A binder at this site must solve a mixed chemical problem. Acidic side chains lie close to aromatic and aliphatic ones on a surface built largely from β-strands, and any charged or backbone group that is covered needs a partner to replace the water it loses. The target is a DUF7668 domain-containing protein from an unclassified Ruminococcus, and the binder is a 67-residue minibinder. All structures and changes in binding described here come from computation, not experiment.

Target sequence: MTEQEAKDLAEPIIKEIVNCMADRRYDLIPDSIGFQAEGITIEDFKEWAEDYLTDNELSHYDRYGVPIDFQPQYDKSLYHQFWVDFDKSGTSFEACYDLSTDGKLNDLTLITEFVLHEDGIKVYIVDLHVM

Starting binder sequence: GLRRIMYRKGGKKIEAVFDEEDPFIVTFYVKDKNGNILKTVTRTISEEEFKKLLSPKSSREIADKLL

Predicted complex (target, then binder):
């Protein structure tokens, strides 16, 4: 599986999660998406996402694809808002998306994991990672 | 503010805070869900380790090694 194939696979799922966060409709995140850590629920994820906004005095998350014309502080070729990291065994990859507020990237990254099986792909939310 | 990294492991929050004057000095805090500090570790890190702390996957790996 190529990097582009993994991105194409992940993008609609990342978009759905991000748009649910933007709409404050965590209940609309599909039940088919699991959580990588044992015992974690959608209510935990909602708490993480909402606490981040409160702690950083932010009002909301932008919808997927914002900012469209981001100009990073660093060389543009070194920045990716959406990227994938393959596992060494090639049986899974992480798909990561940098979140934003009012068109400005915050320091929070949505991390998901895609586990490749013979009969399908299983998707997990891993974390909301501060960078 | 100070540059920081935060992620979750085993029901706890791991936070790494870079020193304002020397980015190769990093303090790690292990916190419970309520924000109480359970452990504090300060390290001087290499340039290679610093670069690894700038991406989510490698930062989790390097922080686990340093704690």
């Amino acid at each position: 599986m190529t990097e582009q194939e993994a991105k194409d696979l992940a993008e609609p799922i990342i978009k759905e999660i991000v748009n649910c966060m933007a709409d404050r409709r965590y209940d609309l995140i599909p039940d088919s998406i699991g959580f990588q850590a044992e015992g974690i629920t959608i209510e935990d994820f909602k708490e993480w996402a909402e606490d981040y906004l409160t702690d950083n005095e932010l009002s909301h998350y932008d919808r997927y694809g914002v900012p469209i014309d981001f100009q990073p502080q660093y060389d543009k070729s070194l920045y990716h808002q959406f990227w994938v990291d393959f596992d060494k065994s090639g049986t899974s990859f992480e798909a990561c998306y940098d979140l934003s507020t009012d068109g400005k990237l915050n320091d929070l990254t949505l991390i998901t994991e895609f586990v490749l099986h013979e009969d399908g792909i299983k998707v997990y939310i891993v974390d909301l990672h501060v960078m | 503010g100070l540059r920081r990294i935060m992620y979750r492991k085993g029901g706890k929050k791991i936070e790494a805070v870079f020193d304002e004057e020397d980015p190769f000095i990093v303090t790690f805090y292990v916190k419970d869900k309520n924000g109480n500090i359970l452990k504090t570790v300060t390290r001087t890190i290499s340039e290679e380790e610093f670069k690894k702390l700038l991406s989510p996957k490698s930062s989790r790996e390097i922080a686990d090694k340093l704690l």

In the starting model, the binder's first strand, from R4 to R8, runs along target residues D127 to M131. Its second helix presents P56, K57, S59 and R60 to the neighbouring surface. Each design is made from the current lead, initially this starting sequence, and is compared with it. Swaps always refer to the binder.

The swap S46N is predicted to diminish binding. The loop serine has no persistent contact with the target, and the asparagine variant cannot be placed reliably. The contacts do not explain the loss, and serine is kept.

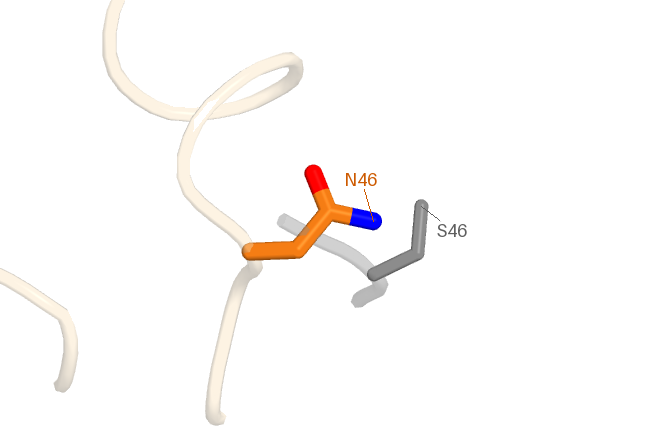
S46N, with no target residue near enough to draw; close-ups show the old side chain in gray, the new one in orange and target residues in blue. Here and below, any dashes link polar atoms that lie close in one sampled model; a bond that most other predictions lack is treated as absent in the text.

P56L is predicted to be severely deleterious. In the second helix, P56 nestles against the target's W83, I111, H129 and M131, whereas leucine yields no dependable model of the complex. Both residues are nonpolar, so the patch probably requires proline's compact shape or the backbone geometry that its ring imposes.

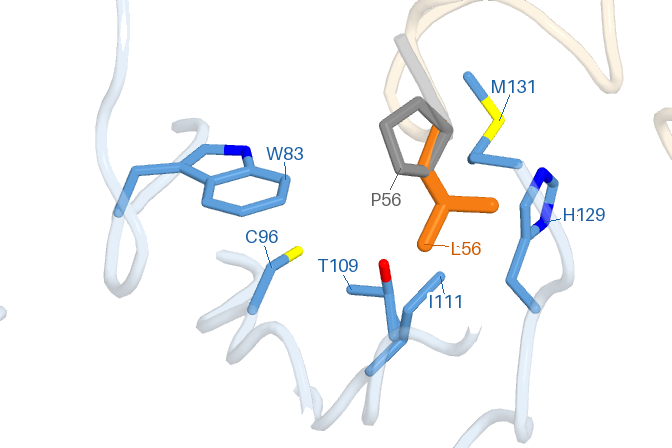
P56L overlaid on the earlier pose, with target W83, C96, T109, I111, H129 and M131.

Y7E underperforms in silico by a wide margin. The tyrosine, on the first strand, rests against the target's H129, and with glutamate the binding mode becomes uncertain. The swap removes a broad ring and brings negative charge near the target's D127, either of which could be costly.

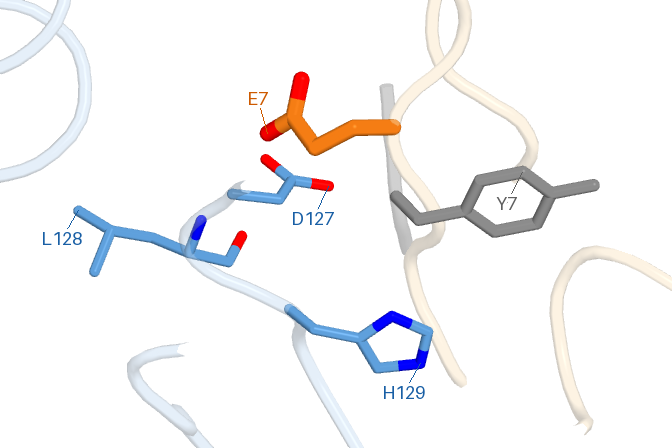
Y7E overlaid on the earlier pose, with target D127, L128 and H129.

Y7R, at the same position, is predicted to be highly damaging. It too leaves the complex poorly defined. Since both charges fare badly, loss of the aromatic contact with the target's H129 is a likelier common cause than repulsion, and Y7 stays.

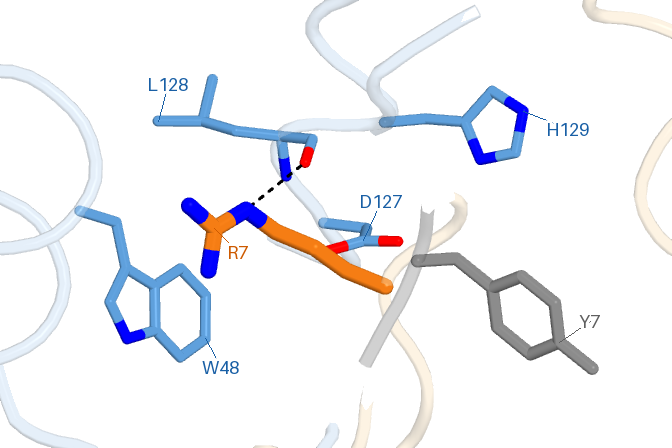
Y7R beside target W48, D127, L128 and H129.

N34D is predicted to diminish binding sharply. N34 lies in a binder loop without lasting contact with the target, yet the aspartate variant has no credible docked arrangement. Added negative charge may matter against an acidic target, but no contact accounts for the result.

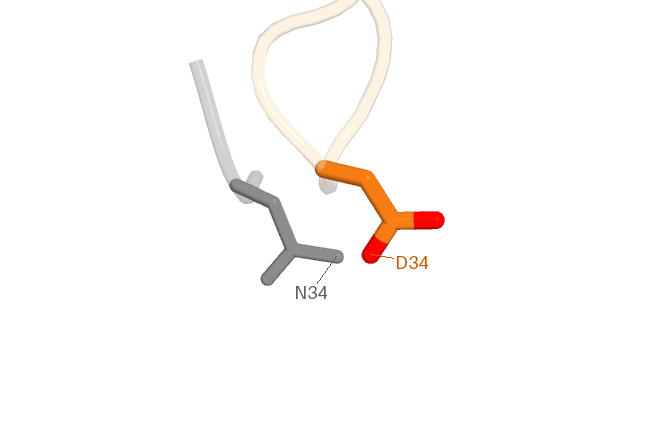
N34D, with no target residue within drawing distance.

For R8Y, the predicted effect is strongly deleterious. R8, on the first strand, lies against the target's W48 and D127, forms a salt bridge and a backbone hydrogen bond with D127, and hydrogen-bonds to the backbone of L128. Tyrosine gives no reliable complex, presumably because a neutral ring cannot reproduce this polar network.

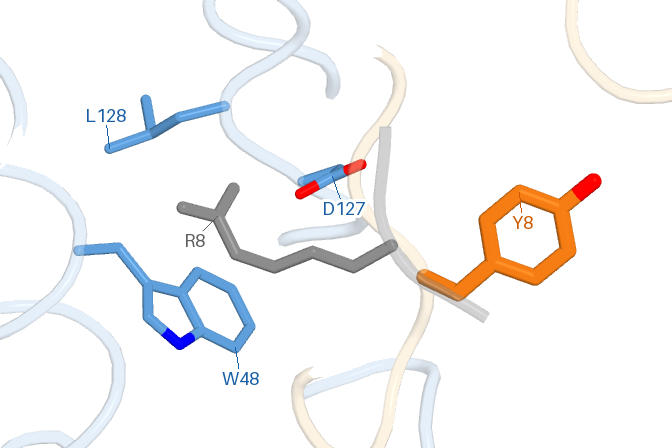
R8Y overlaid on the earlier pose, with target W48, D127 and L128.

The combination M6Q/G10D/K57R is predicted to boost binding and becomes the current lead. Q6 preserves methionine's main-chain hydrogen bonding and side-chain contact with the target's V130, while loop position 10 stays clear of the interface. In the second helix, K57 hydrogen-bonds to the backbone of target F86. R57 instead bonds to the backbone of D85, forms a salt bridge with its side chain and lies against D85, D87 and E94. The binder's R4 also gains a salt bridge with target D107. Arginine's broad cationic group suits this acidic cluster, although the gain cannot be assigned to any one swap.

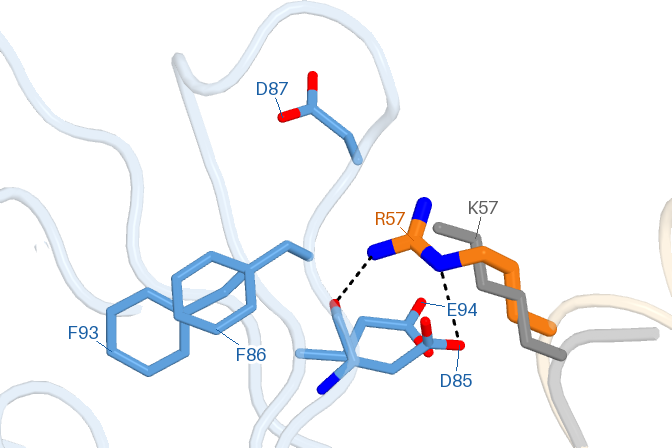
K57R among target D85, F86, D87, F93 and E94.

R4K/I5L/R57Q underperforms in silico and is set aside. In the lead, R4 on the first strand hydrogen-bonds to the target's N56, pairs with D107 and contacts V130; lysine only grazes V130 and M131. L5 adds target M131 to isoleucine's contact with H129, while Q57 leaves the acidic cluster for W83. The binder also moves, bringing its L54 against target M131 and its R60 against I111 and H129, and drawing its P56 away from I111. The new contacts apparently do not repay the lost salt bridges, though the swaps are not separated.

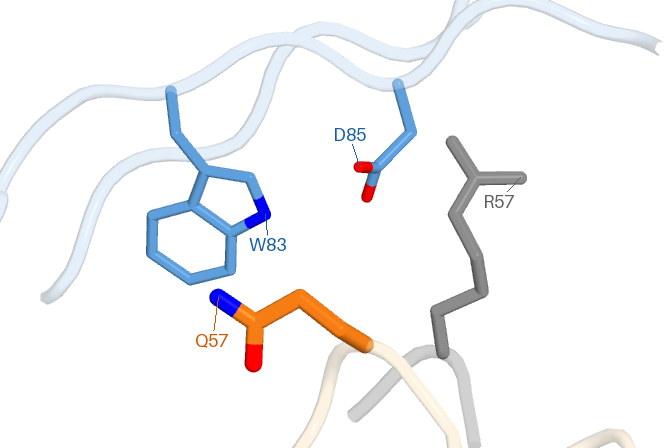
R57Q with target W83 and D85, the old binder superimposed on the new pose.

Q6Y/R8M/R57Y is predicted to be very damaging. No trustworthy complex remains to show what becomes of the lead's contacts with the target's V130, D127 and D85. Removing both arginines from their acidic partners is a plausible cause, but the bulkier residue at position 6 may also contribute.

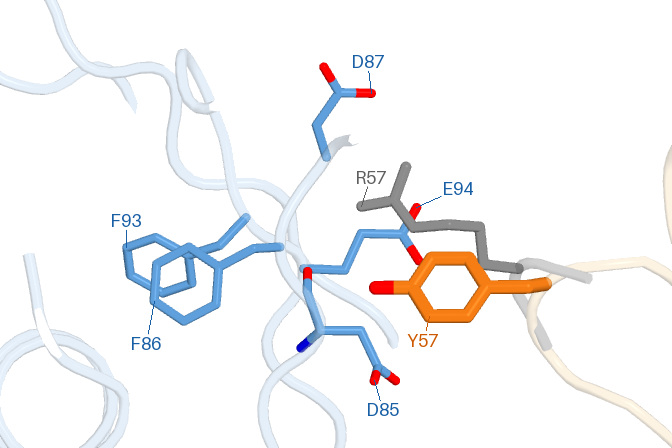
R57Y among target D85, F86, D87, F93 and E94.

R8K is predicted to diminish binding greatly. Lysine retains the positive charge, yet the binder no longer settles into a defined position. Charge alone therefore seems insufficient: arginine's longer reach and flat guanidinium group probably let it engage the target's W48, D127 and L128 backbone together.

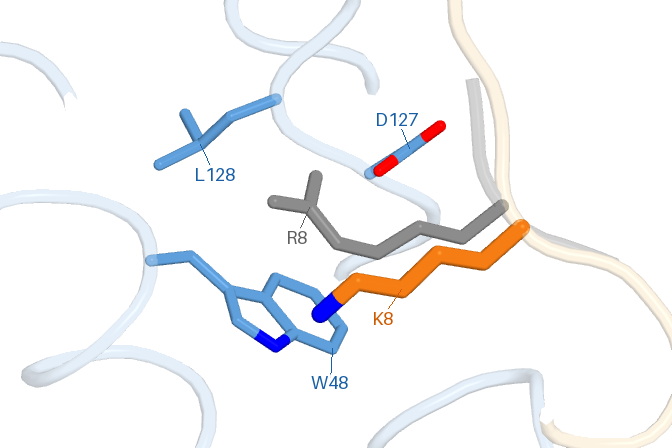
R8K overlaid on the earlier pose, with target W48, D127 and L128.

R60L falls far short of the current lead in silico. R60 extends from the second helix to form a salt bridge with the target's E94, and the leucine variant cannot be docked with certainty. A short hydrocarbon side chain would leave that carboxylate without its partner.

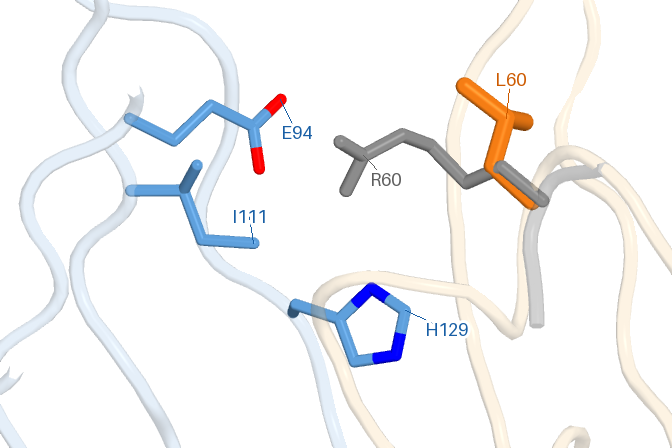
R60L overlaid on the earlier pose, with target E94, I111 and H129.

With Q6W, the prediction is again strongly deleterious. Q6 pairs through its backbone with the target's V130 and lies against it, whereas tryptophan produces no convincing complex. Methionine and glutamine both fit here, suggesting that the strand pairing accepts a slender, flexible side chain but not a bulky ring.

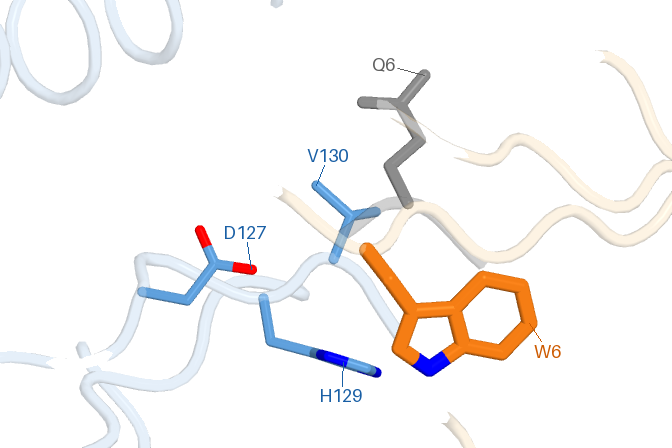
Q6W overlaid on the earlier pose, with target D127, H129 and V130.

L54A is predicted to be advantageous and is carried forward. Leucine and alanine at this loop position both make only glancing contact with the target's M131. A smaller side chain might ease the fit of the loop before the second helix, but the contacts reveal no reason for the gain.

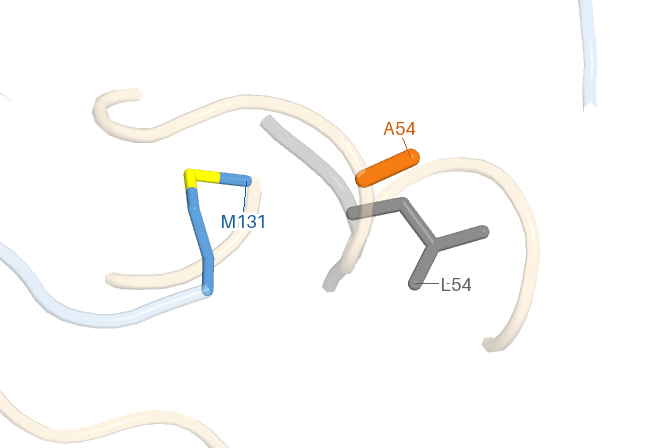
L54A next to target M131.

F50Y outperforms the current lead in silico and replaces it. The position lies in the binder's first helix, and neither ring engages the target consistently. Any benefit of the added hydroxyl is presumably indirect, perhaps acting within the binder itself.

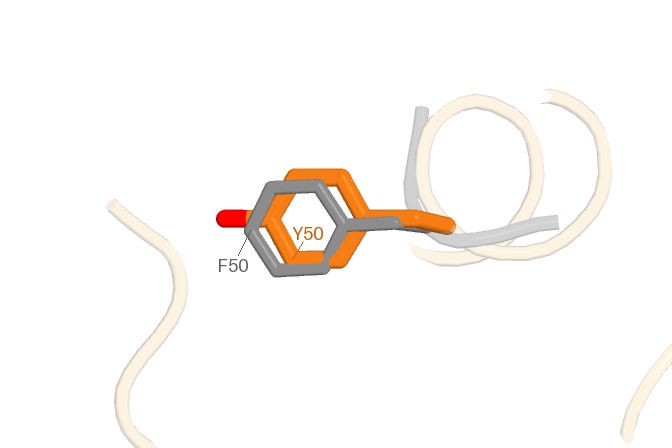
F50Y, with no target residue close enough to be shown.

S59Q is predicted to be beneficial and joins the lead. By this stage S59, in the second helix, only brushes the target's H129. Glutamine hydrogen-bonds to that histidine and lies against M131, so its extra length appears to close a gap. The binder's R57 also exchanges its packing against target D87 for a salt bridge with it.

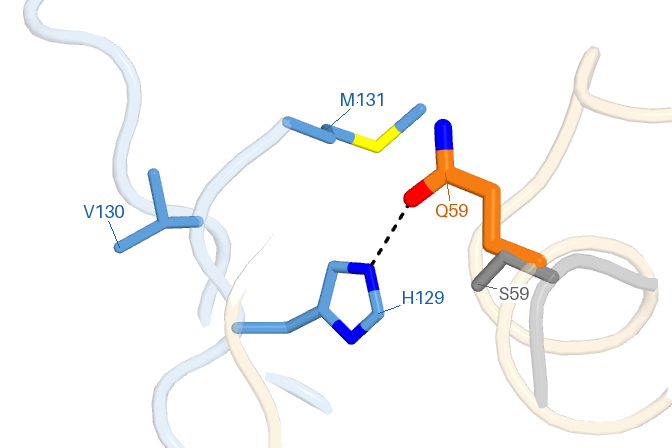
S59Q beside target H129, V130 and M131.

R8V is predicted to be severely damaging, and the placement of the binder becomes unreliable. Valine generally suits a β-strand, but it can neither pair with the charge of target D127 nor offer a side-chain hydrogen bond to L128. As with tyrosine and lysine, arginine's combination of shape and polarity seems to be what is missing.

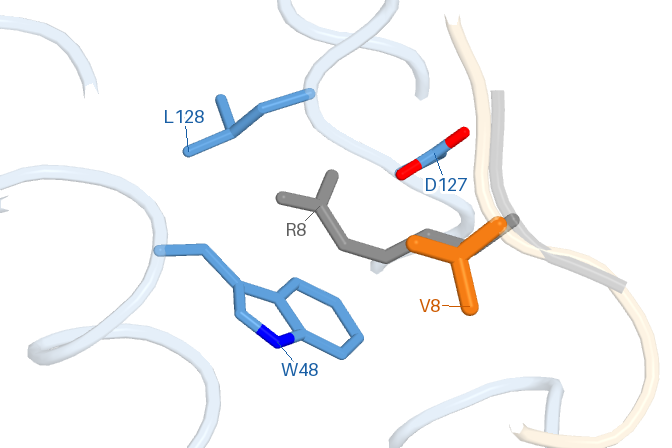
R8V beside target W48, D127 and L128.

R60T underperforms heavily in silico. The salt bridge with the target's E94 disappears, and threonine scarcely reaches H129. The binder is displaced: its P56 leaves target I111 and H129 and meets Y74, and its R57 loses the hydrogen bond to the D85 backbone. Together with R60L, this suggests that the salt bridge helps hold the whole helix in place.

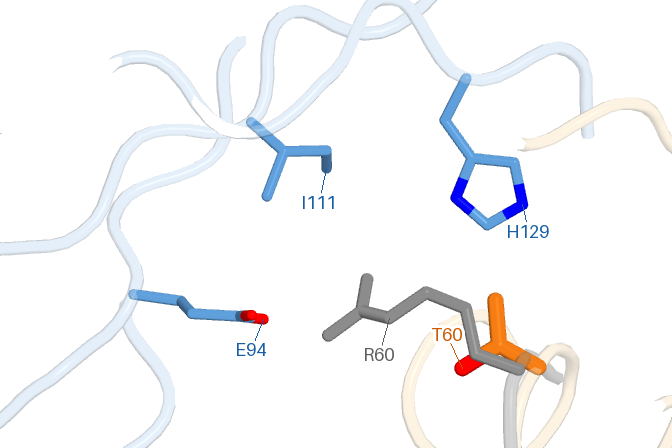
R60T beside target E94, I111 and H129.

The combination I5A/Y7W/R8Q is predicted to diminish binding substantially. Alanine, like isoleucine, only skims the target's H129 and V130, and W7 maintains the aromatic contact with H129. Q8 keeps the contacts with target W48 and D127, including the backbone hydrogen bond, but loses the salt bridge and the bond to L128. The binder's R4 also releases target N56, D107 and V130, while its R57 regains packing against D87. Loss of R8 fits the earlier results, although the other swaps may share responsibility.

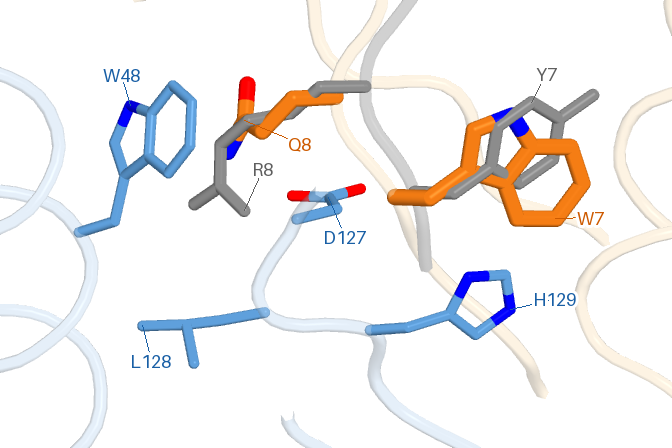
R8Q and Y7W with target W48, D127, L128 and H129.

R4Y is predicted to be deleterious and is not adopted. Tyrosine still lies against the target's V130 but gives up the hydrogen bond to N56 and the salt bridge with D107. The binder's Q59 gains a hydrogen bond to the backbone of target M131, which apparently does not compensate.

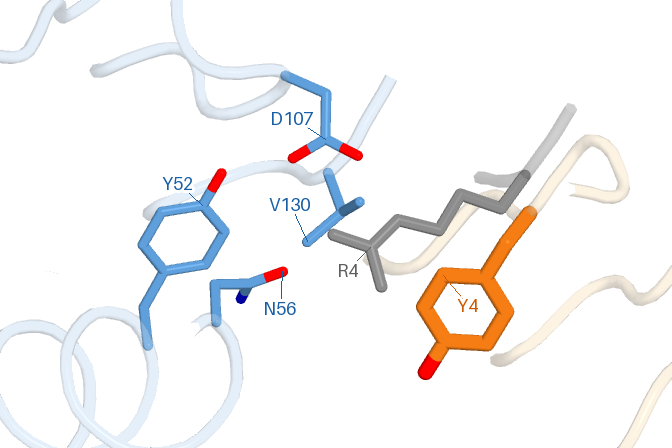
R4Y among target Y52, N56, D107 and V130.

The best design overall carries M6Q/G10D/F50Y/L54A/K57R/S59Q. It far outperforms the starting binder in silico, and its interface is modelled with confidence.

Final binder sequence: GLRRIQYRKDGKKIEAVFDEEDPFIVTFYVKDKNGNILKTVTRTISEEEYKKLASPRSQREIADKLL

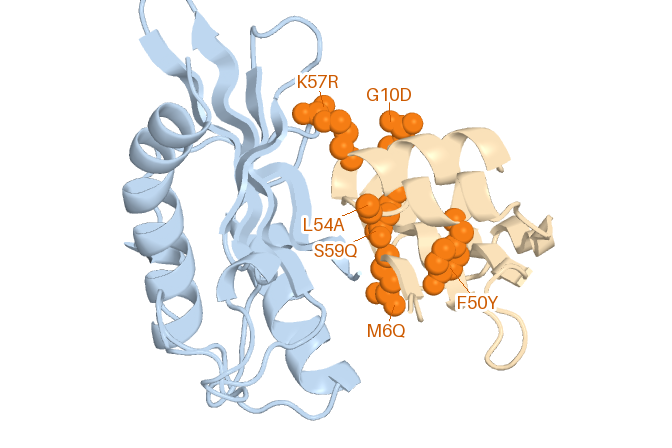
The final complex, with the target in pale blue, the binder in pale orange and side chains that differ from the start as orange spheres.

The predictions favor a binder that pairs a strand with the target's V130 and supplies arginines to the surrounding carboxylates. On that strand, R8 serves target W48, D127 and L128, and R4 serves N56 and D107. Between them, position 6 suits a slender side chain such as glutamine, and position 7 an aromatic ring against target H129. On the second helix, the preferred residues are a compact P56 against target W83, I111, H129 and M131, a glutamine at 59 that reaches H129 and M131, and R60 paired with E94. R57 complements target D85 and D87, though it is tested only alongside other swaps.

The predictions disfavor replacing these arginines, even with lysine at position 8, as well as tryptophan at 6, the charged residues tried at 7 and leucine at 56. Binder positions with little or no target contact also matter: A54 and Y50 are favored and D34 and N46 are not, for reasons the interface does not reveal.